Side-chain changes in a minibinder modelled against SsgA

The starting design was a 79-residue minibinder of three helices, which lay with its first and third helices and its tail against the sporulation and cell division protein SsgA from Pseudonocardiaceae. Nothing was measured in the laboratory: all structures were predicted, and each effect was judged from the computed interface.

Target sequence: MSEQPGTVEVSVTVGLRGPLSGPVPVRTDLRYDPSDPYAVTATFHHGRGEVSWIFARDLLADGLLAATGDGDLHISPMVESDVVLLVLTTPEGAAVMEASAEELAEFLDLSYEQVPPGDEWAQVDFEDELAKLVLGS

Starting binder sequence: SGEEEMALIERLLKELRALARDFIDKRSVSPKNADRIVALTEELRELFKDSGEEDVLSALHFFKRIILIFTSRVAIPGQ

Here is the predicted structure of the unmutated complex.
């Protein structure tokens, strides 16, 4: 039986760390779209707006097990805790989010039901995309 | 002139296709090549933005995005 892979979206609450206060709850949508099979999107809803982070699914998976990330996003589990830290560093500063490892793992599991790890390459016709990089039709 | 712009576009596309081919074949990309791919896609996107060449624009977006993901860079759309 063959099924088309579908988009996964779940809602969680994460904690945004502040410099002088405990974490502020932030409603967060996690999304995995099989047409972009290497990526996940976290959309944080805070006050009057929203901010999205798009990053590697593998970075999230690795970050649940051990500190990982050598670019803008660093993900690490807190020792003997269900909390995972997501640290985004930009020229304007750093944002630190606390998330539940169990909820992130559940989201990853749902995404793996759609596109298993290692099967991402098969979701994309790289030759077709490369062929589009030409002048005119 | 129009001839000079078309020659530039072809040169940039040829370089991008070569870097993308290498990425596809190796399933990996060096930091230097990743930076160059992103820069090429951005320059080409500007050159094509009002052209109606939707396939080219889609592929430019695809390669930029997948390279950013492969190098653990975070994109913030709609900023």
């Amino acid at each position: 039986m063959s099924e088309q892979p579908g988009t996964v979206e779940v809602s969680v609450t994460v904690g945004l760390r502040g410099p002088l206060s405990g974490p502020v709850p932030v409603r967060t949508d996690l999304r995995y779209d099989p047409s972009d099979p290497y990526a996940v999107t976290a959309t944080f809803h805070h006050g009057r707006g929203e901010v999205s982070w798009i990053f590697a699914r593998d970075l999230l998976a690795d970050g649940l097990l051990a500190a990982t990330g050598d670019g803008d996003l660093h993900i690490s589990p807190m020792v003997e805790s269900d909390v995972v830290l997501l640290v985004l560093t930009t020229p304007e500063g750093a944002a630190v989010m606390e998330a539940s490892a169990e909820e992130l793992a559940e989201f990853l599991d749902l995404s793996y039901e759609q596109v298993p790890p290692g099967d991402e390459w098969a979701q994309v016709d790289f030759e077709d995309e490369l062929a589009k990089l030409v002048l005119g039709s | 002139s129009g001839e000079e712009e078309m020659a530039l576009i072809e040169r940039l596309l040829k370089e991008l296709r070569a870097l993308a081919r290498d990425f596809i074949d190796k399933r990996s990309v060096s930091p230097k090549n990743a930076d160059r791919i992103v820069a090429l896609t951005e320059e080409l996107r500007e050159l094509f933005k009002d052209s109606g060449e939707e396939d080219v624009l889609s592929a430019l977006h695809f390669f930029k995005r997948i390279i950013l993901i492969f190098t653990s860079r975070v994109a913030i759309p709609g900023q």

The binder's first helix and the early part of its third enclosed the target's C-terminal stretch from W121 to L135, including the hydrophobic F126, L130 and L133. Further along the third helix, binder R65 formed a salt bridge with target D36, and binder I69 rested among target Y38, A39, I54, F55 and A56. The tail followed a target strand, where binder A75 and target I54 shared a backbone hydrogen bond. Each design was made from, and compared with, the best sequence so far, here called the parent sequence.

The first design carried F62P, replacing a third-helix phenylalanine that lay against target V124, F126 and E129. It was expected to be a weaker binder and was set aside. Proline found no stable partner, and binder L60 lost contact with target L133. Removal of the ring and proline's tendency to distort helices probably both contributed.

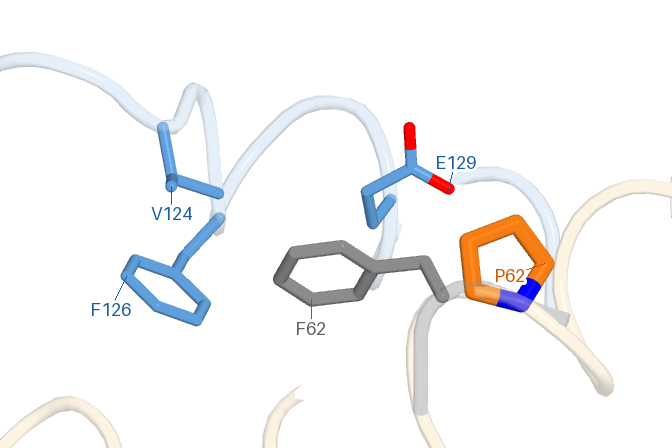
Binder change F62P, with the old side chain in gray, the new one in orange and target V124, F126 and E129 in blue. Dashes in these pictures mark polar contacts in a single prediction; the description keeps to bonds found in a majority of the models.

I24F/R65W altered a first-helix isoleucine touching target F126 and L130, and the arginine that met target D36 and I54. A far weaker binder was expected, so the parent sequence stood. Binder F24 touched target W121 and F126 but not L130, while binder W65 kept target I54 and hydrogen-bonded to D36. Losing the charge pair may have been costly, although the two changes were not separated.

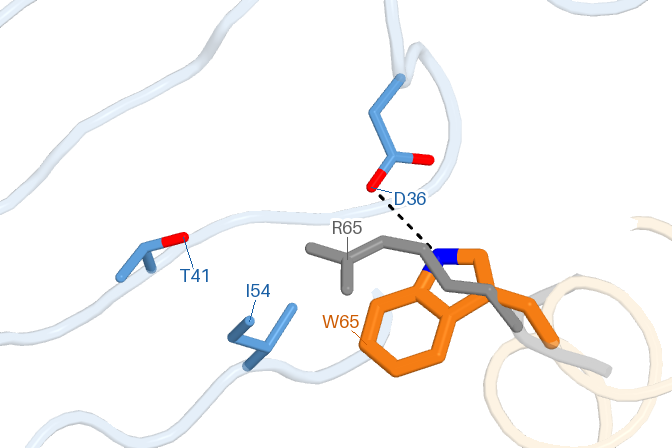
Binder change R65W beside target D36, T41 and I54.

L13A shortened a first-helix leucine that contacted target L133, V134 and L135. The design was expected to bind about as well as the parent sequence, which was retained. Alanine reached only target L135, and binder M6 and E10 lost their contacts with that residue. This edge of the interface therefore appeared to contribute little.

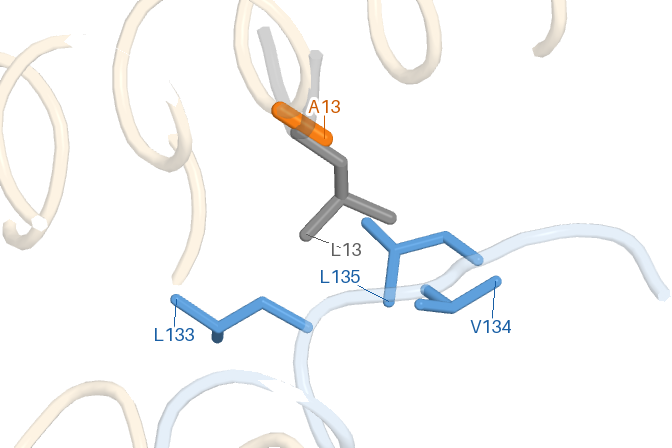
Binder change L13A with target L133, V134 and L135.

In A20M/F23L, both on the first helix, the original alanine had only grazed target L130, and the phenylalanine had rested on target W121. The pair was expected to make a weaker binder and was dropped. Methionine still only grazed the target, leucine held no consistent contact, and binder R17 and R21 came away from target L130. Either the missing ring or crowding by methionine could have been responsible.

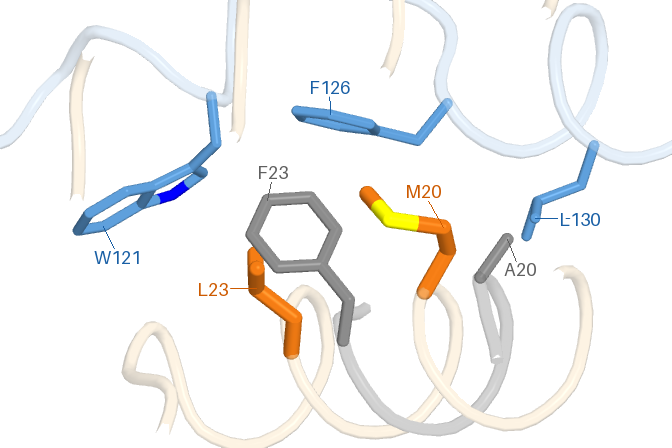
Binder changes F23L and A20M near target W121, F126 and L130.

I24N/D55Y replaced the isoleucine on target F126 and L130, along with a third-helix aspartate beside target K132. The expectation was of a weaker binder, and neither change was kept. Binder N24 contacted target W121 and F126, and binder Y55 stayed against target K132. Like phenylalanine before it, asparagine missed target L130, hinting that isoleucine fitted this site better, though neither replacement was tested alone.

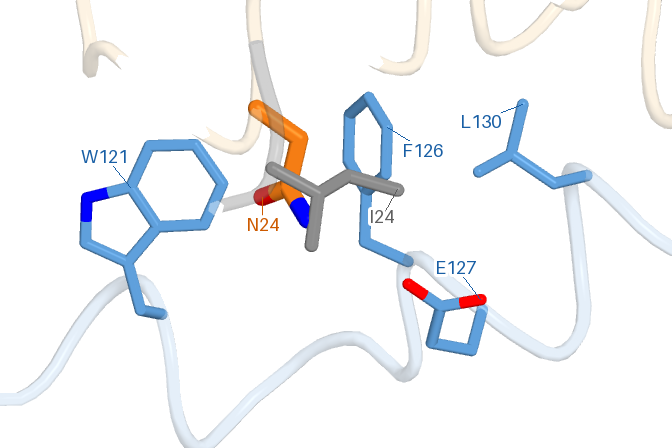
Binder change I24N among target W121, F126, E127 and L130.

L16F/F63W enlarged a first-helix leucine touching target L133 and a third-helix phenylalanine touching target E129, L130 and L133. This design was expected to be a stronger binder and became the parent sequence. Binder F16 still met target L133. Binder W63 kept the earlier partners, added target F126 and hydrogen-bonded to the backbone of target E129. An indole offers both a broader surface and an NH donor, which plausibly suited this helix, but this design alone could not apportion the credit.

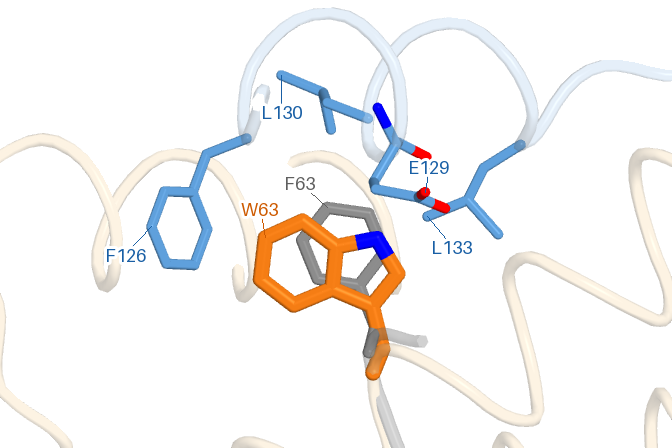
Binder change F63W against target F126, E129, L130 and L133.

E53D/I66H changed a loop glutamate that brushed target G136 and S137, and a third-helix isoleucine then lying on target Y38 and F126. Expected to be a weaker binder, it was not carried forward. Binder D53 remained peripheral, while binder H66 kept target F126 and traded target Y38 for a hydrogen bond to D36. Binder R17 and W63 also lost packing against target L133. A polar ring may have fitted poorly between the target's aromatic residues, although its effect was not isolated.

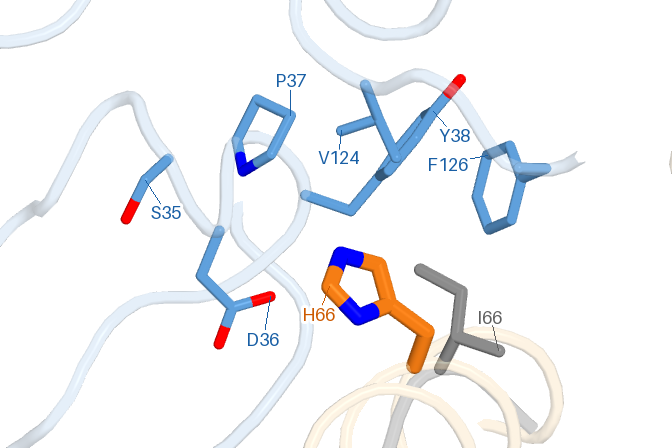
Binder change I66H with target D36, Y38, V124 and F126.

S72Y replaced a serine in the loop after the third helix, which had only glancing contact with target L59 and the stretch from D70 to L73. A stronger binder was expected, and the change entered the parent sequence. The tyrosine itself had no settled contact in this model. Instead, binder R73 gained packing against target A56 and L59 and a backbone hydrogen bond with A56, while binder P77 left target S52 and I54. The loop may have been repositioned, but the contacts did not clearly explain the gain.

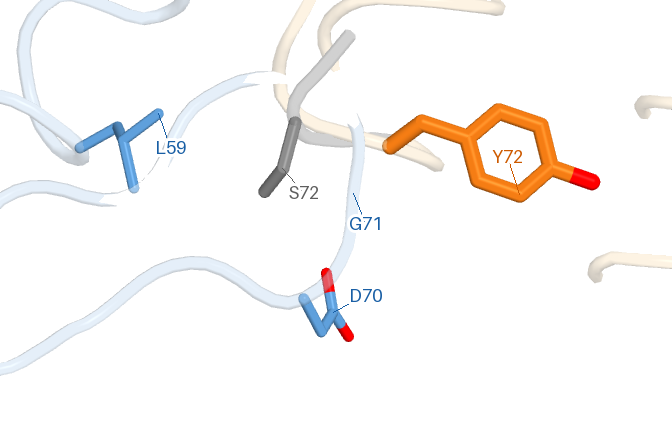
Binder change S72Y near target L59, D70 and G71.

F62Y added a hydroxyl to the ring that lay on target V124, F126 and E129. The result was expected to be a weaker binder, so phenylalanine stayed. Tyrosine hydrogen-bonded to the backbone of target S35 but lost target F126, and binder R17 no longer packed against target L130 and L133. Together with the proline result, this suggested that seating a ring against target F126 mattered more than adding a polar bond.

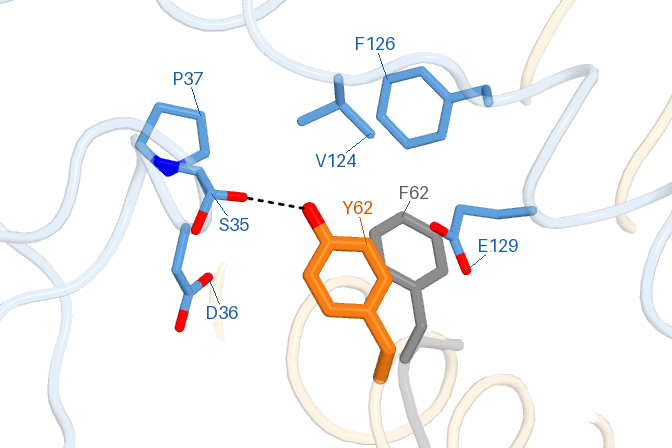
Binder change F62Y with target S35, V124, F126 and E129.

F16L/I69V restored leucine at the position facing target L133 and trimmed the isoleucine on target Y38, A39, F55 and A56. It was expected to be a stronger binder and was adopted as the parent sequence. Both new residues kept their predecessors' partners. Binder R73 left target A56, and binder Y72 now lay against target A56, D58, L59 and T68, with a hydrogen bond to target D62. The smaller valine may have let the loop settle, though the reversion could also have helped. Phenylalanine at binder position 16 was evidently dispensable.

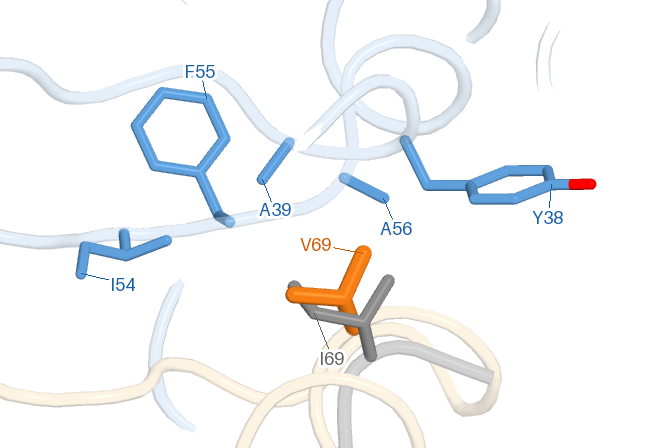
Binder change I69V among target Y38, A39, I54, F55 and A56.

V69K put lysine in place of the valine contacting target Y38, A39, F55 and A56. This was expected to give a much weaker binder, and valine was retained. Lysine formed a salt bridge with target D36 but left target F55 and A56, while binder R65 lost its packing against D36. A long, charged chain probably could not fill the hydrophobic site, and it may have competed with the arginine.

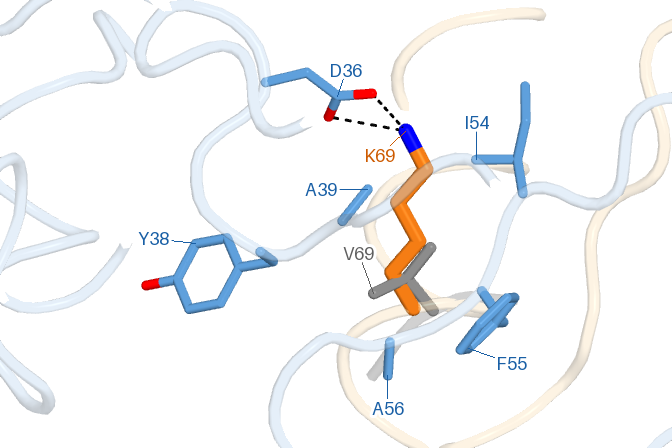
Binder change V69K with target D36, Y38, A39, F55 and A56.

Y72I exchanged the tyrosine that covered target A56, D58, L59 and T68 and bonded to target D62. The design was expected to be a far weaker binder and was discarded. Isoleucine merely skimmed target D70, and binder V69 lost target F55. Hydrophobicity alone seemed insufficient here, perhaps because a branched chain lacks the reach and flat face of a ring.

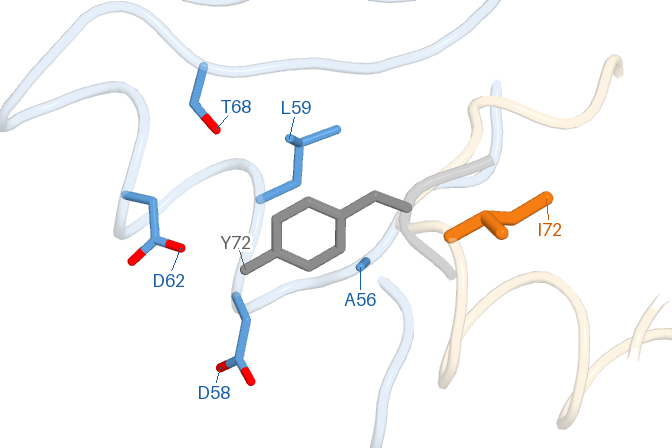
Binder change Y72I beside target A56, D58, L59, D62 and T68.

F62Y/Y72T altered both the phenylalanine on target V124, F126 and E129 and the tyrosine on the patch around target L59. Here too a much weaker binder was expected, leaving the parent sequence in place. Binder Y62 again missed target F126, and binder T72 made only a marginal contact with target D70. Since F62Y alone had cost less in an earlier background, vacating the patch probably added to the loss.

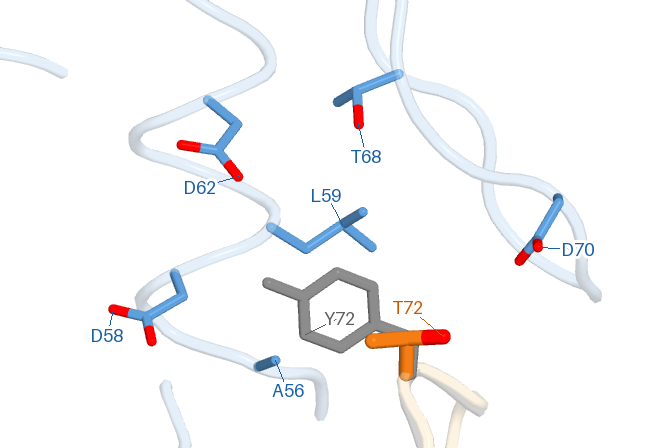
Binder change Y72T with target A56, D58, L59, D62, T68 and D70.

R27H/R65Y replaced two arginines, one in a loop against target W121 and the other on target D36 and I54. The expected outcome was a weaker binder, and both arginines were kept. Histidine still touched target W121, whereas tyrosine held only target I54. As with tryptophan at binder position 65, the missing salt bridge was a likely cause, though a second change again clouded the comparison.

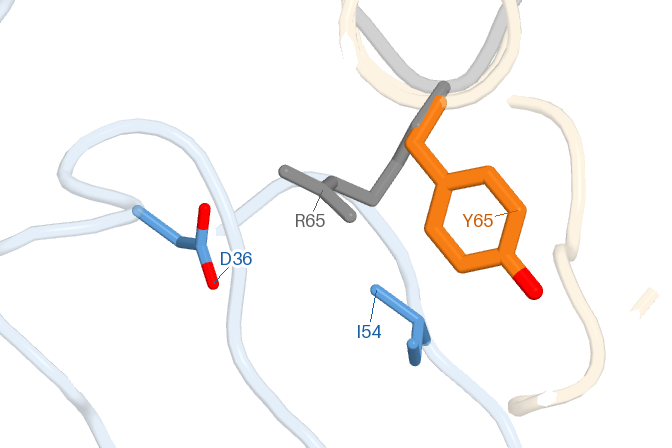
Binder change R65Y next to target D36 and I54.

R27K/I66F changed the same loop arginine on target W121 and the isoleucine that now touched only target F126. It was expected to be a weaker binder than the parent sequence and went no further. Lysine kept target W121, phenylalanine touched both target Y38 and F126, and binder R73 gained a salt bridge with target D58. However, binder V69 lost target F55, and binder Y72 lost target A56 and D58. The bulkier ring may have displaced contacts more valuable than those it added.

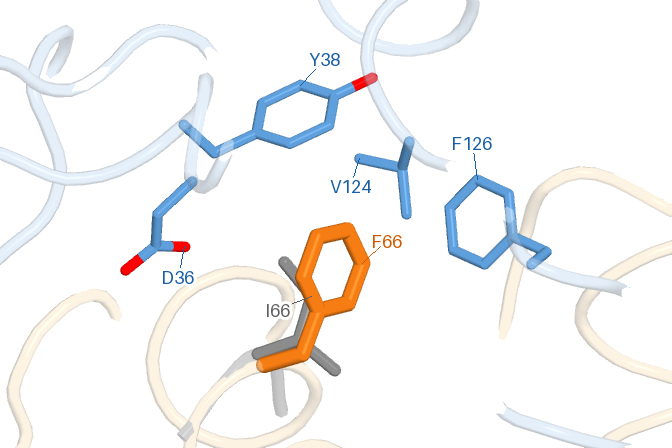
Binder change I66F among target D36, Y38, V124 and F126.

F70M substituted a third-helix phenylalanine that leaned on target Y38. Expected binding was essentially unchanged, and the parent sequence remained. Methionine preserved that contact, although binder I66 lost target F126. A flexible hydrophobic chain apparently served as well as a ring.

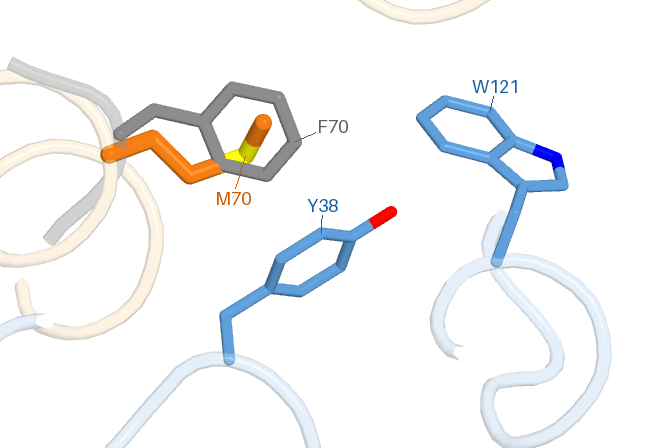
Binder change F70M near target Y38 and W121.

Y72F removed the hydroxyl from the tyrosine that bonded to target D62 and lay on target A56, D58, L59 and T68. Neither a stronger nor a weaker binder was expected, and tyrosine stayed. Phenylalanine kept the same packing without the hydrogen bond, implying that the ring supplied most of the benefit.

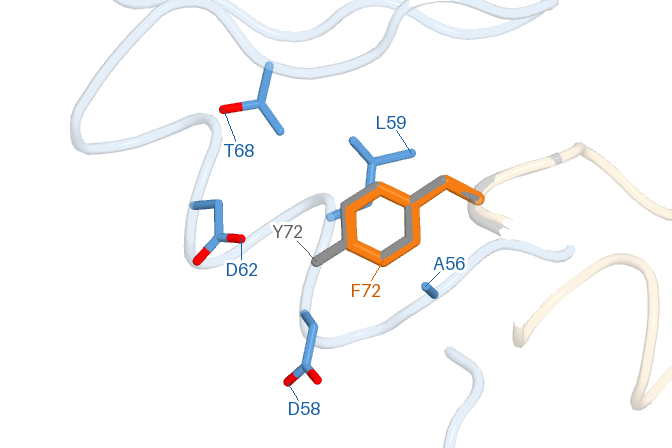
Binder change Y72F against target A56, D58, L59, D62 and T68.

The best design overall was the one produced by F16L/I69V. It differed from the start by F63W/I69V/S72Y and was expected to be a far stronger binder, with a confidently predicted interface.

Final binder sequence: SGEEEMALIERLLKELRALARDFIDKRSVSPKNADRIVALTEELRELFKDSGEEDVLSALHFWKRIILVFTYRVAIPGQ

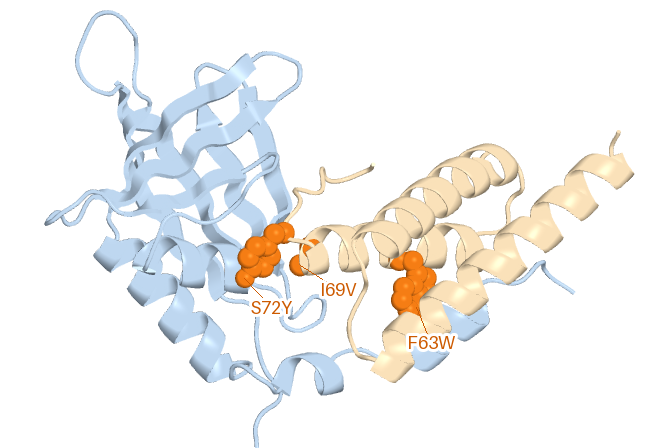
The final complex, with the target in pale blue, the binder in pale orange and side chains that differ from the start as orange spheres.

Taken together, the predictions favored a binder that covered two regions of SsgA. Against the target's C-terminal stretch, they favored phenylalanine at binder position 62 and, on evidence from paired changes, tryptophan at 63, phenylalanine at 23 and isoleucine at 24. Around target A56 and L59, they favored a compact hydrophobic residue such as valine at binder position 69 and an aromatic ring, tyrosine or phenylalanine, at 72. Between these regions, paired changes pointed to keeping binder I66 and the charge of binder R65 opposite target D36.

The predictions tolerated alanine at binder position 13 and methionine at 70. They disfavored proline or tyrosine at 62, lysine at 69, short branched chains at 72 and, less certainly, rings at 65 and 66. New hydrogen bonds or salt bridges did not improve predicted binding where they came at the expense of established hydrophobic packing.